The surface that the binder covered was a largely hydrophobic stretch of helix, bordered on one side by a loop with exposed backbone and on the other by strands and a short turn. It belonged to the NADH:ubiquinone oxidoreductase 30kDa subunit domain-containing protein from Eubacteriales, and the binder was a helical miniprotein of 67 residues. All structures and changes in binding described here were computed, not measured.

Target sequence: MAEIINPADVLIDIDVTELLPKVMEFKTNGYRISQACAAYINEKYELSYSFTDLNTYEFITLRVVIDVDTEVPSISEIIPAAVFYENEMKELFGVKIKMINLDYDNKLYRINAKAPLGPKEGN

Starting binder: RFYLIRILFDAYEEALEIAKKNGDKKKALEAARKIVEKRAKKYKKENFNYSKVVKDFMKILEEEIFQ

A model of the two together, with the target as the first chain:
């Protein structure tokens, strides 16, 4: 017998083509973006977009696994605040995010390495 | 080192919570501004476009809260 008094954490794996429809659904249902991040694992990107319902504090993460060359649509037309995490994902990892509404052109951080947390491009 | 964006979103969440709970949108924006000024300024030299990023963030937050 257990009482669950904490908000539920949910992870939903989606295809990249489902990203914009799912983000629109969360926006319409009153969710707020809490974070977005990338990880470079096993020669792929794992992208995570996390949302919180401010009424219930339910925390839901959409996870997208893509090849490093896959272009990803920006969610910033749906959620303008996302531009900051998207700029970070692009600059630090090299994720090919298209049509970010406010793009700092990889000049968010003072770093000398291109995509330092992403794949190494040596040849 | 790459903490600026995280700090912005701490401020973002705080502001949205205040606006939701109290309905005081001006107080929500002020709270976010203080968090950014208190916690983010130390990372200014690590960010190429610090002033522009902060200004853009506050504008985006204001537009979201007042909609």

In the starting model, Ile5 and Phe9 of the binder's first helix lay against the target's Phe84 and Tyr85. Val53, Asp56, Phe57 and Ile60 of its third helix also gathered around Phe84, while a binder loop, from Lys45 to Asn49, ran alongside target residues Lys107 to Arg110.

The first step, K20S/F48Y, left predicted binding about the same, and the starting design was retained. In the first helix, serine gave up the hydrogen bond from Lys20 to the target's Asn55 and only grazed Leu54. In the binder's loop, tyrosine reproduced the contacts of Phe48 with target Lys107 through Arg110, as a similar ring might be expected to do.

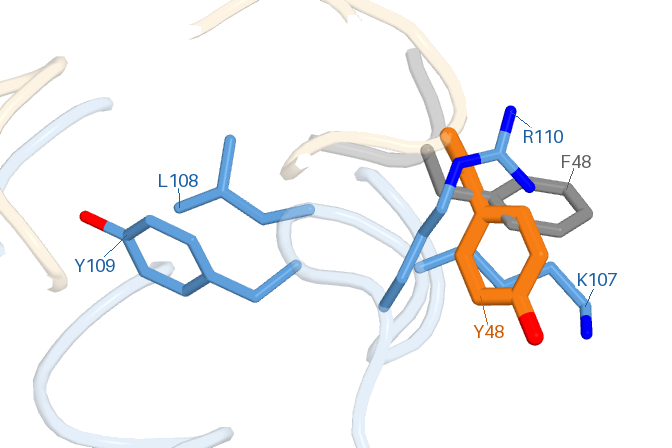
F48Y beside Lys107, Leu108, Tyr109 and Arg110, with the old side chain in gray, the new one in orange and target residues in blue. In every panel, a dashed line is a polar contact in that particular model; the description keeps to bonds found in a majority of the models.

R6K/E64H brought a large predicted loss. Lys6 lacked the arginine's faint contacts with target Ser34, Gln35 and Tyr85, and His64 in the third helix settled against target Pro80. Elsewhere, the first helix lost contacts with the target's Ala81, Arg32 and Tyr57. This suggested a shift in how the binder sat, though neither mutation could be singled out.

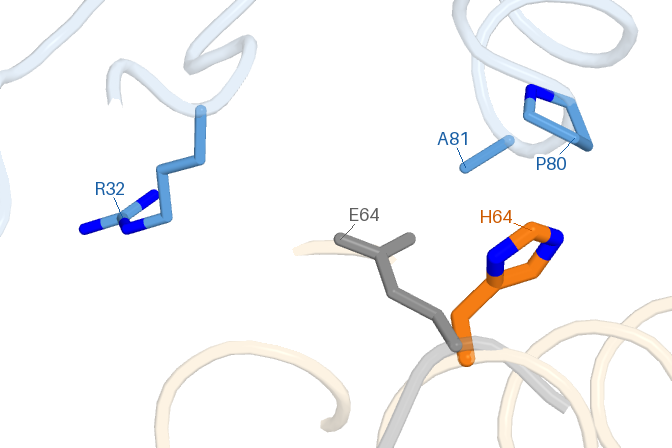
E64H with the target's Arg32, Pro80 and Ala81.

With I5V/K20I came a predicted gain, and the variant became the best design so far. The smaller Val5 let go of target Leu108 but still met Phe84, Tyr85 and Glu88, and its backbone formed a hydrogen bond to Tyr109. Ile20 exchanged the bond to target Asn55 for nonpolar contact with Leu54. The binder's Leu8 now reached Phe84, and its Arg1 and Lys21 bonded to the target's Arg110 backbone and Tyr57, respectively. Together the mutations may have seated the first helix more closely.

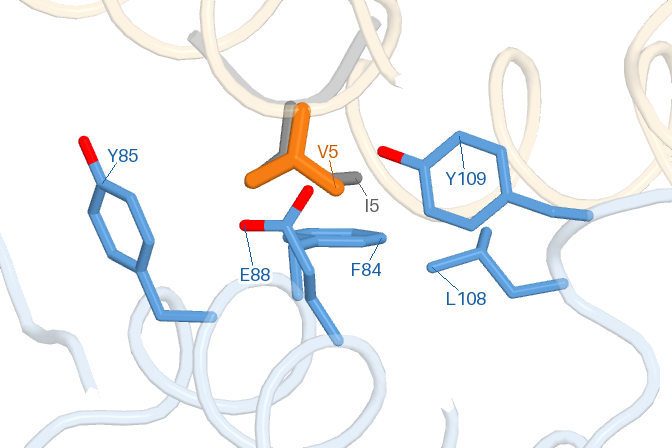
I5V among the target's Phe84, Tyr85, Glu88, Leu108 and Tyr109.

The next step, Y12F/N49S, produced a large predicted loss. Without its hydroxyl, the ring at binder position 12 only brushed target Ile33 and Ala81, and the binder's Leu8 came away from Phe84. Ser49 preserved the loop's hydrogen bond to the backbone of target Lys107. These modest changes did not fully explain so large an effect.

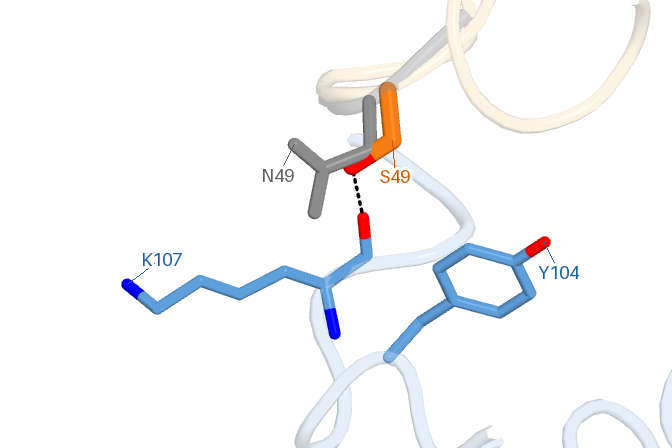
N49S near the target's Tyr104 and Lys107.

V5L/L8S/K45R also gave a large predicted loss, and the binder could not be placed reliably. Val5 and Leu8 had both rested on target Phe84, while Lys45 had bonded to target Arg110 through its own backbone. Enlarging one helix side chain and making its neighbor small and polar may have spoiled the hydrophobic fit.

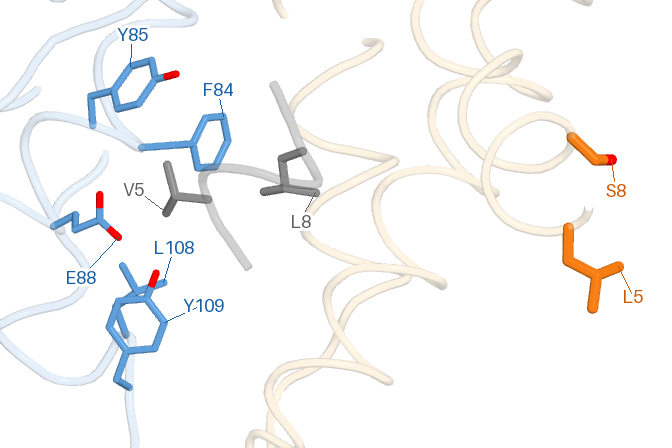
V5L and L8S laid onto the earlier pose, with target Phe84, Tyr85, Glu88, Leu108 and Tyr109.

For F9L/F48Y/I60E the result was a large predicted loss, with no dependable model of the complex. The binder's Phe9 had covered target Ala81, Phe84 and Tyr85, and its Ile60 had covered Pro80, Ala81 and Phe84. Burying a glutamate on such a nonpolar patch would be costly, a plausible cause that this combination could not isolate.

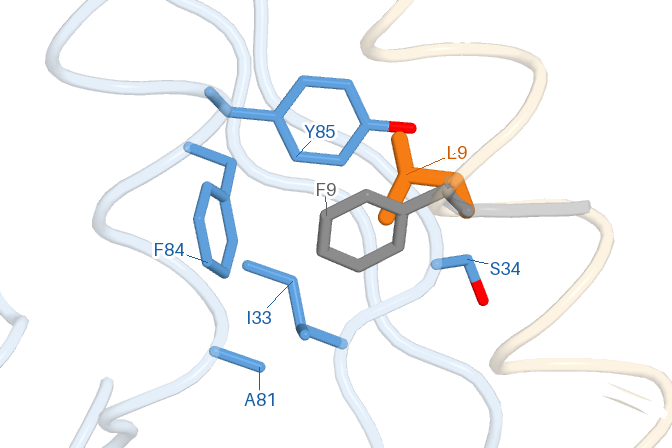
F9L superimposed on the earlier pose, with target Ile33, Ser34, Ala81, Phe84 and Tyr85.

Y12E/F48Y led to a large predicted loss. Glu12 traded the tyrosine's contact with target Ala81 for a salt bridge to Arg32. Tyr48 lacked the backbone bond to target Leu108, and the binder's Arg1 and Lys21 lost their hydrogen bonds. Since F48Y had been tolerated in the first step, suspicion fell on position 12, where a charge pair apparently could not replace the tyrosine.

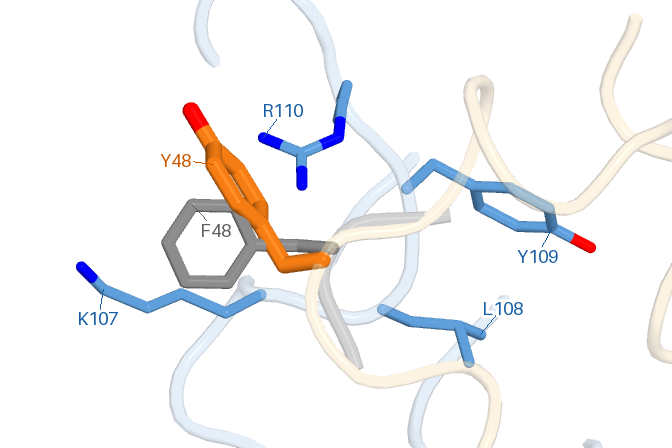
F48Y against the target loop from Lys107 to Arg110.

A predicted loss followed R1F/F2I/F48Q. Phe1 could not make the arginine's bond to the target's Arg110 backbone. Ile2 touched only Tyr109 of the target, where Phe2 had also reached Leu92 and Ile111. Gln48 kept the backbone pairing with target Leu108 but no longer lay against Arg110, and the binder's Asn47 lost its bond to Leu108. The original rings seemed to cover this surface better.

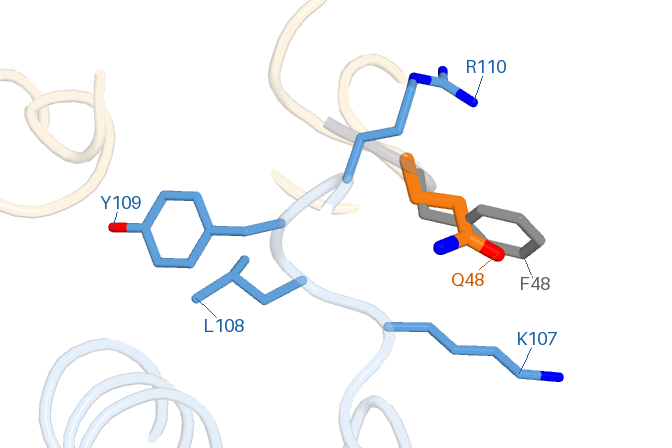
F48Q with the target's Lys107, Leu108, Tyr109 and Arg110.

K52V/D56F, in the third helix, caused a large predicted loss and left the binder's position uncertain. Lys52 had leaned on target Tyr104, and Asp56 had hydrogen-bonded to that tyrosine while touching Phe84 and Leu102. Phenylalanine could not supply that bond and may have been too bulky for the space.

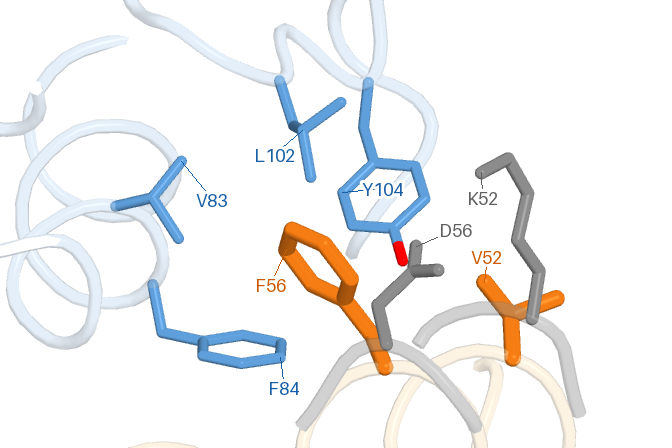
D56F and K52V laid onto the earlier pose, beside target Val83, Phe84, Leu102 and Tyr104.

Y12M/F57V likewise ended in a large predicted loss, without a trustworthy pose. The binder's Tyr12 had met target Ala81, and its Phe57 had met Phe84. Removing a ring from each of these helices probably thinned the hydrophobic face, and might also have loosened the binder's own fold.

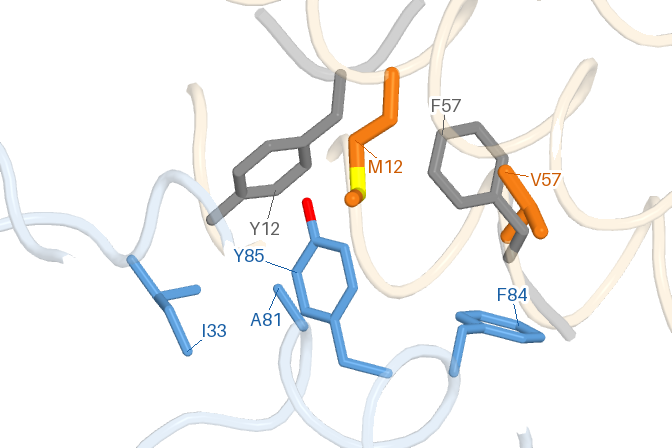
Y12M and F57V placed on the earlier pose, with target Ile33, Ala81, Phe84 and Tyr85.

E17L/I20H/N47V yielded a predicted gain and was carried forward. His20 both lay against target Leu54 and hydrogen-bonded to Asn55, combining what isoleucine and lysine had done separately. Leu17 lightly touched target Tyr57, where Glu17 had no longer held a steady contact. Val47 gave up the asparagine's contacts with target Leu108 and Tyr109 but kept its backbone bond to Arg110, which the binder's Phe48 now bonded to as well. Hydrogen bonds from binder Arg1, Lys21 and Asn49 disappeared, so these were apparently dispensable.

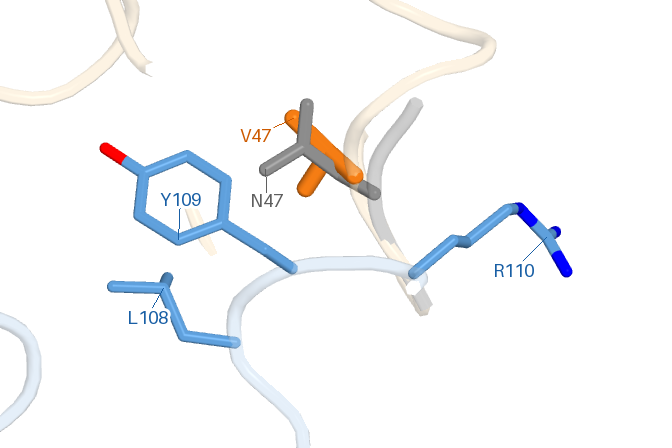
N47V alongside the target's Leu108, Tyr109 and Arg110.

Against this new best design so far, F2M/L4Y/L8V registered a predicted loss. Met2 retained target Leu92 and Tyr109 but missed Ile111, and Val8 fell short of Phe84. Tyr4, like the leucine before it, only skimmed target Tyr109. Reduced hydrophobic coverage at binder positions 2 and 8 was the likeliest explanation.

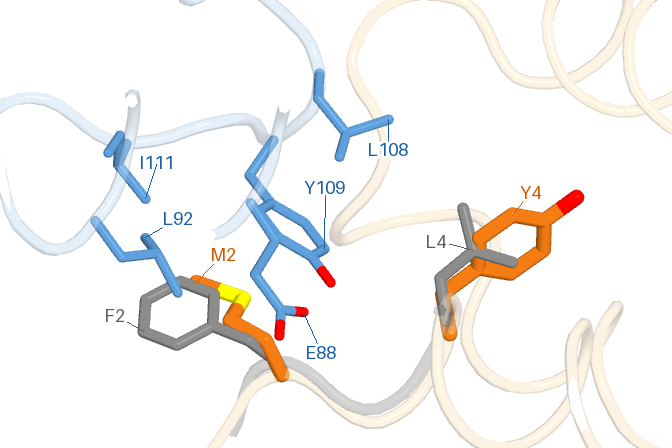
F2M and L4Y near the target's Glu88, Leu92, Leu108, Tyr109 and Ile111.

L4F/F9G gave a predicted gain and became the best design so far. Phe4 remained peripheral, grazing target Leu108 as well as Tyr109. Gly9 made only slight contact with target Tyr85, whereas Phe9 had pressed on Ile33, Ala81 and Tyr85. The contacts did not explain the gain, and glycine usually destabilizes a helix. Removing the ring may have let the helix settle closer, but neither mutation was tested alone.

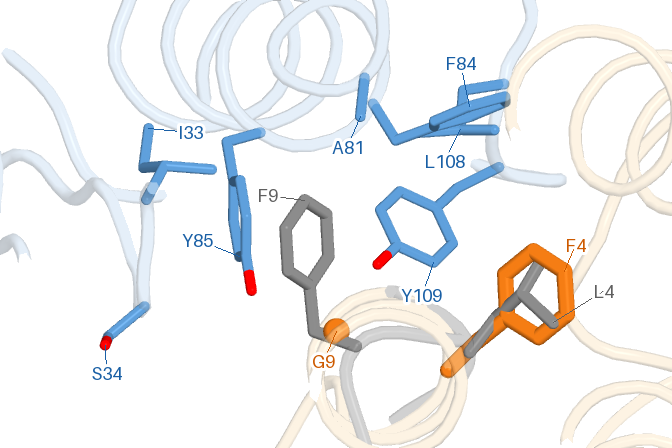
F9G and L4F with target residues including Ile33, Ala81, Tyr85, Leu108 and Tyr109.

E13K/E46R made no appreciable difference to predicted binding and was not kept. Lys13 stayed against target Ser34 without the glutamate's hydrogen bond. Arg46 retained the backbone pairing with target Arg110, an interaction that need not depend on side-chain charge.

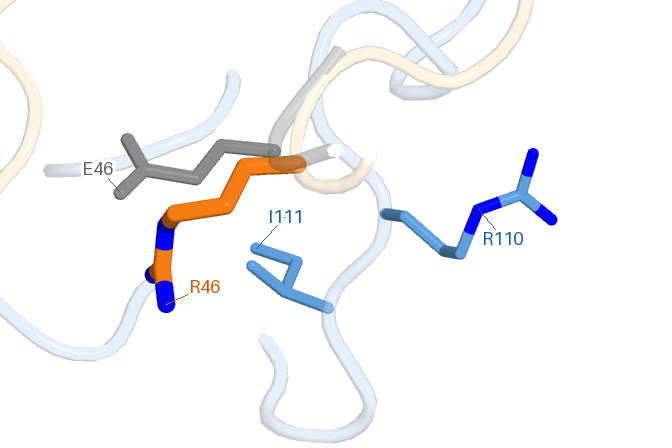
E46R next to the target's Arg110 and Ile111.

Predicted binding also held level after H20N/K45N, which was set aside. Asn20 met target Leu54 and Asn55 just as histidine had, and Asn45 preserved the backbone bond to target Arg110. The binder's Leu17 made fuller contact with Leu54, to no evident benefit.

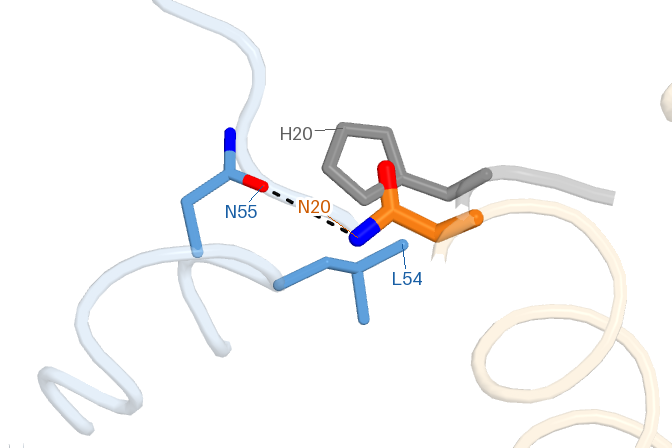
H20N beside the target's Leu54 and Asn55.

R6S/L17I was essentially neutral in the prediction, so the best design so far stood. Ser6 lost the arginine's hydrogen bonds to the target's Ser34 backbone and Gln35, while Ile17 stayed at the fringe near target Leu54. Those bonds may have been worth little in competition with water.

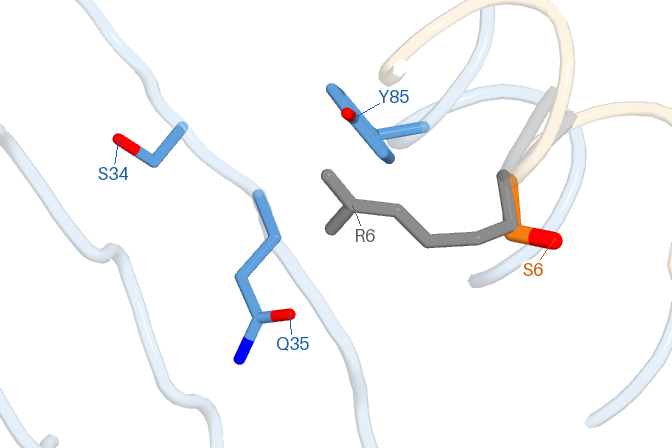
R6S with the target's Ser34, Gln35 and Tyr85.

V5L/I60A resulted in a large predicted loss. Leu5 met the same target residues as valine, but Ala60 held only Pro80 and surrendered Ala81 and Phe84. The binder's Leu8 also left Phe84, and its Glu13 no longer rested against target Ser34. The longer leucine may have propped up the first helix while alanine left a gap beneath the third, though their shares could not be separated.

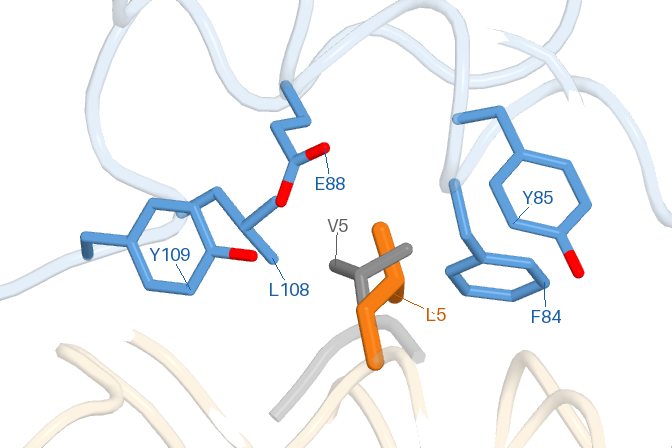
V5L among the target's Phe84, Tyr85, Glu88, Leu108 and Tyr109.

The best design overall was the one reached with L4F/F9G, and it differed from the start by L4F/I5V/F9G/E17L/K20H/N47V. It showed a large predicted gain over the starting binder, with a confidently modelled interface.

Final binder: RFYFVRILGDAYEEALLIAHKNGDKKKALEAARKIVEKRAKKYKKEVFNYSKVVKDFMKILEEEIFQ

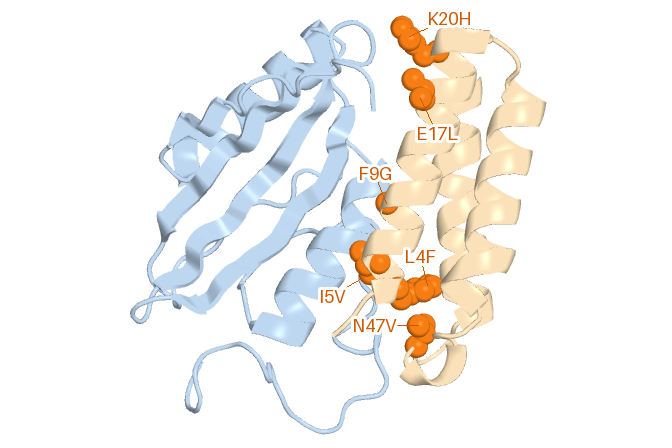
The final complex, with the target in pale blue, the binder in pale orange and side chains that differ from the start as orange spheres.

The predictions favored a close hydrophobic fit around the target's Phe84, supplied by binder Val5, Leu8, Val53, Phe57 and Ile60, with Asp56 bonding to target Tyr104. On the flanks they favored binder Phe2 against Leu92, Tyr109 and Ile111, binder Tyr12 against Ile33 and Ala81, and histidine or asparagine at position 20 to engage both Leu54 and Asn55. Binder residues 45 to 48 held the target loop mainly through backbone hydrogen bonds, with varied side chains accepted at 45 to 47 and an aromatic ring apparently preferred at 48. Position 9 needed no ring, at least alongside Phe4, and the hydrogen bonds from positions 6 and 13 seemed optional.

Because mutations always came in groups, the cautions remained inferences. The predictions disfavored variants that put leucine at position 5, shortened or added polarity to the hydrophobic side chains at 8, 57 or 60, or replaced Phe2, Tyr12 or Asp56, even when the replacement offered a new salt bridge.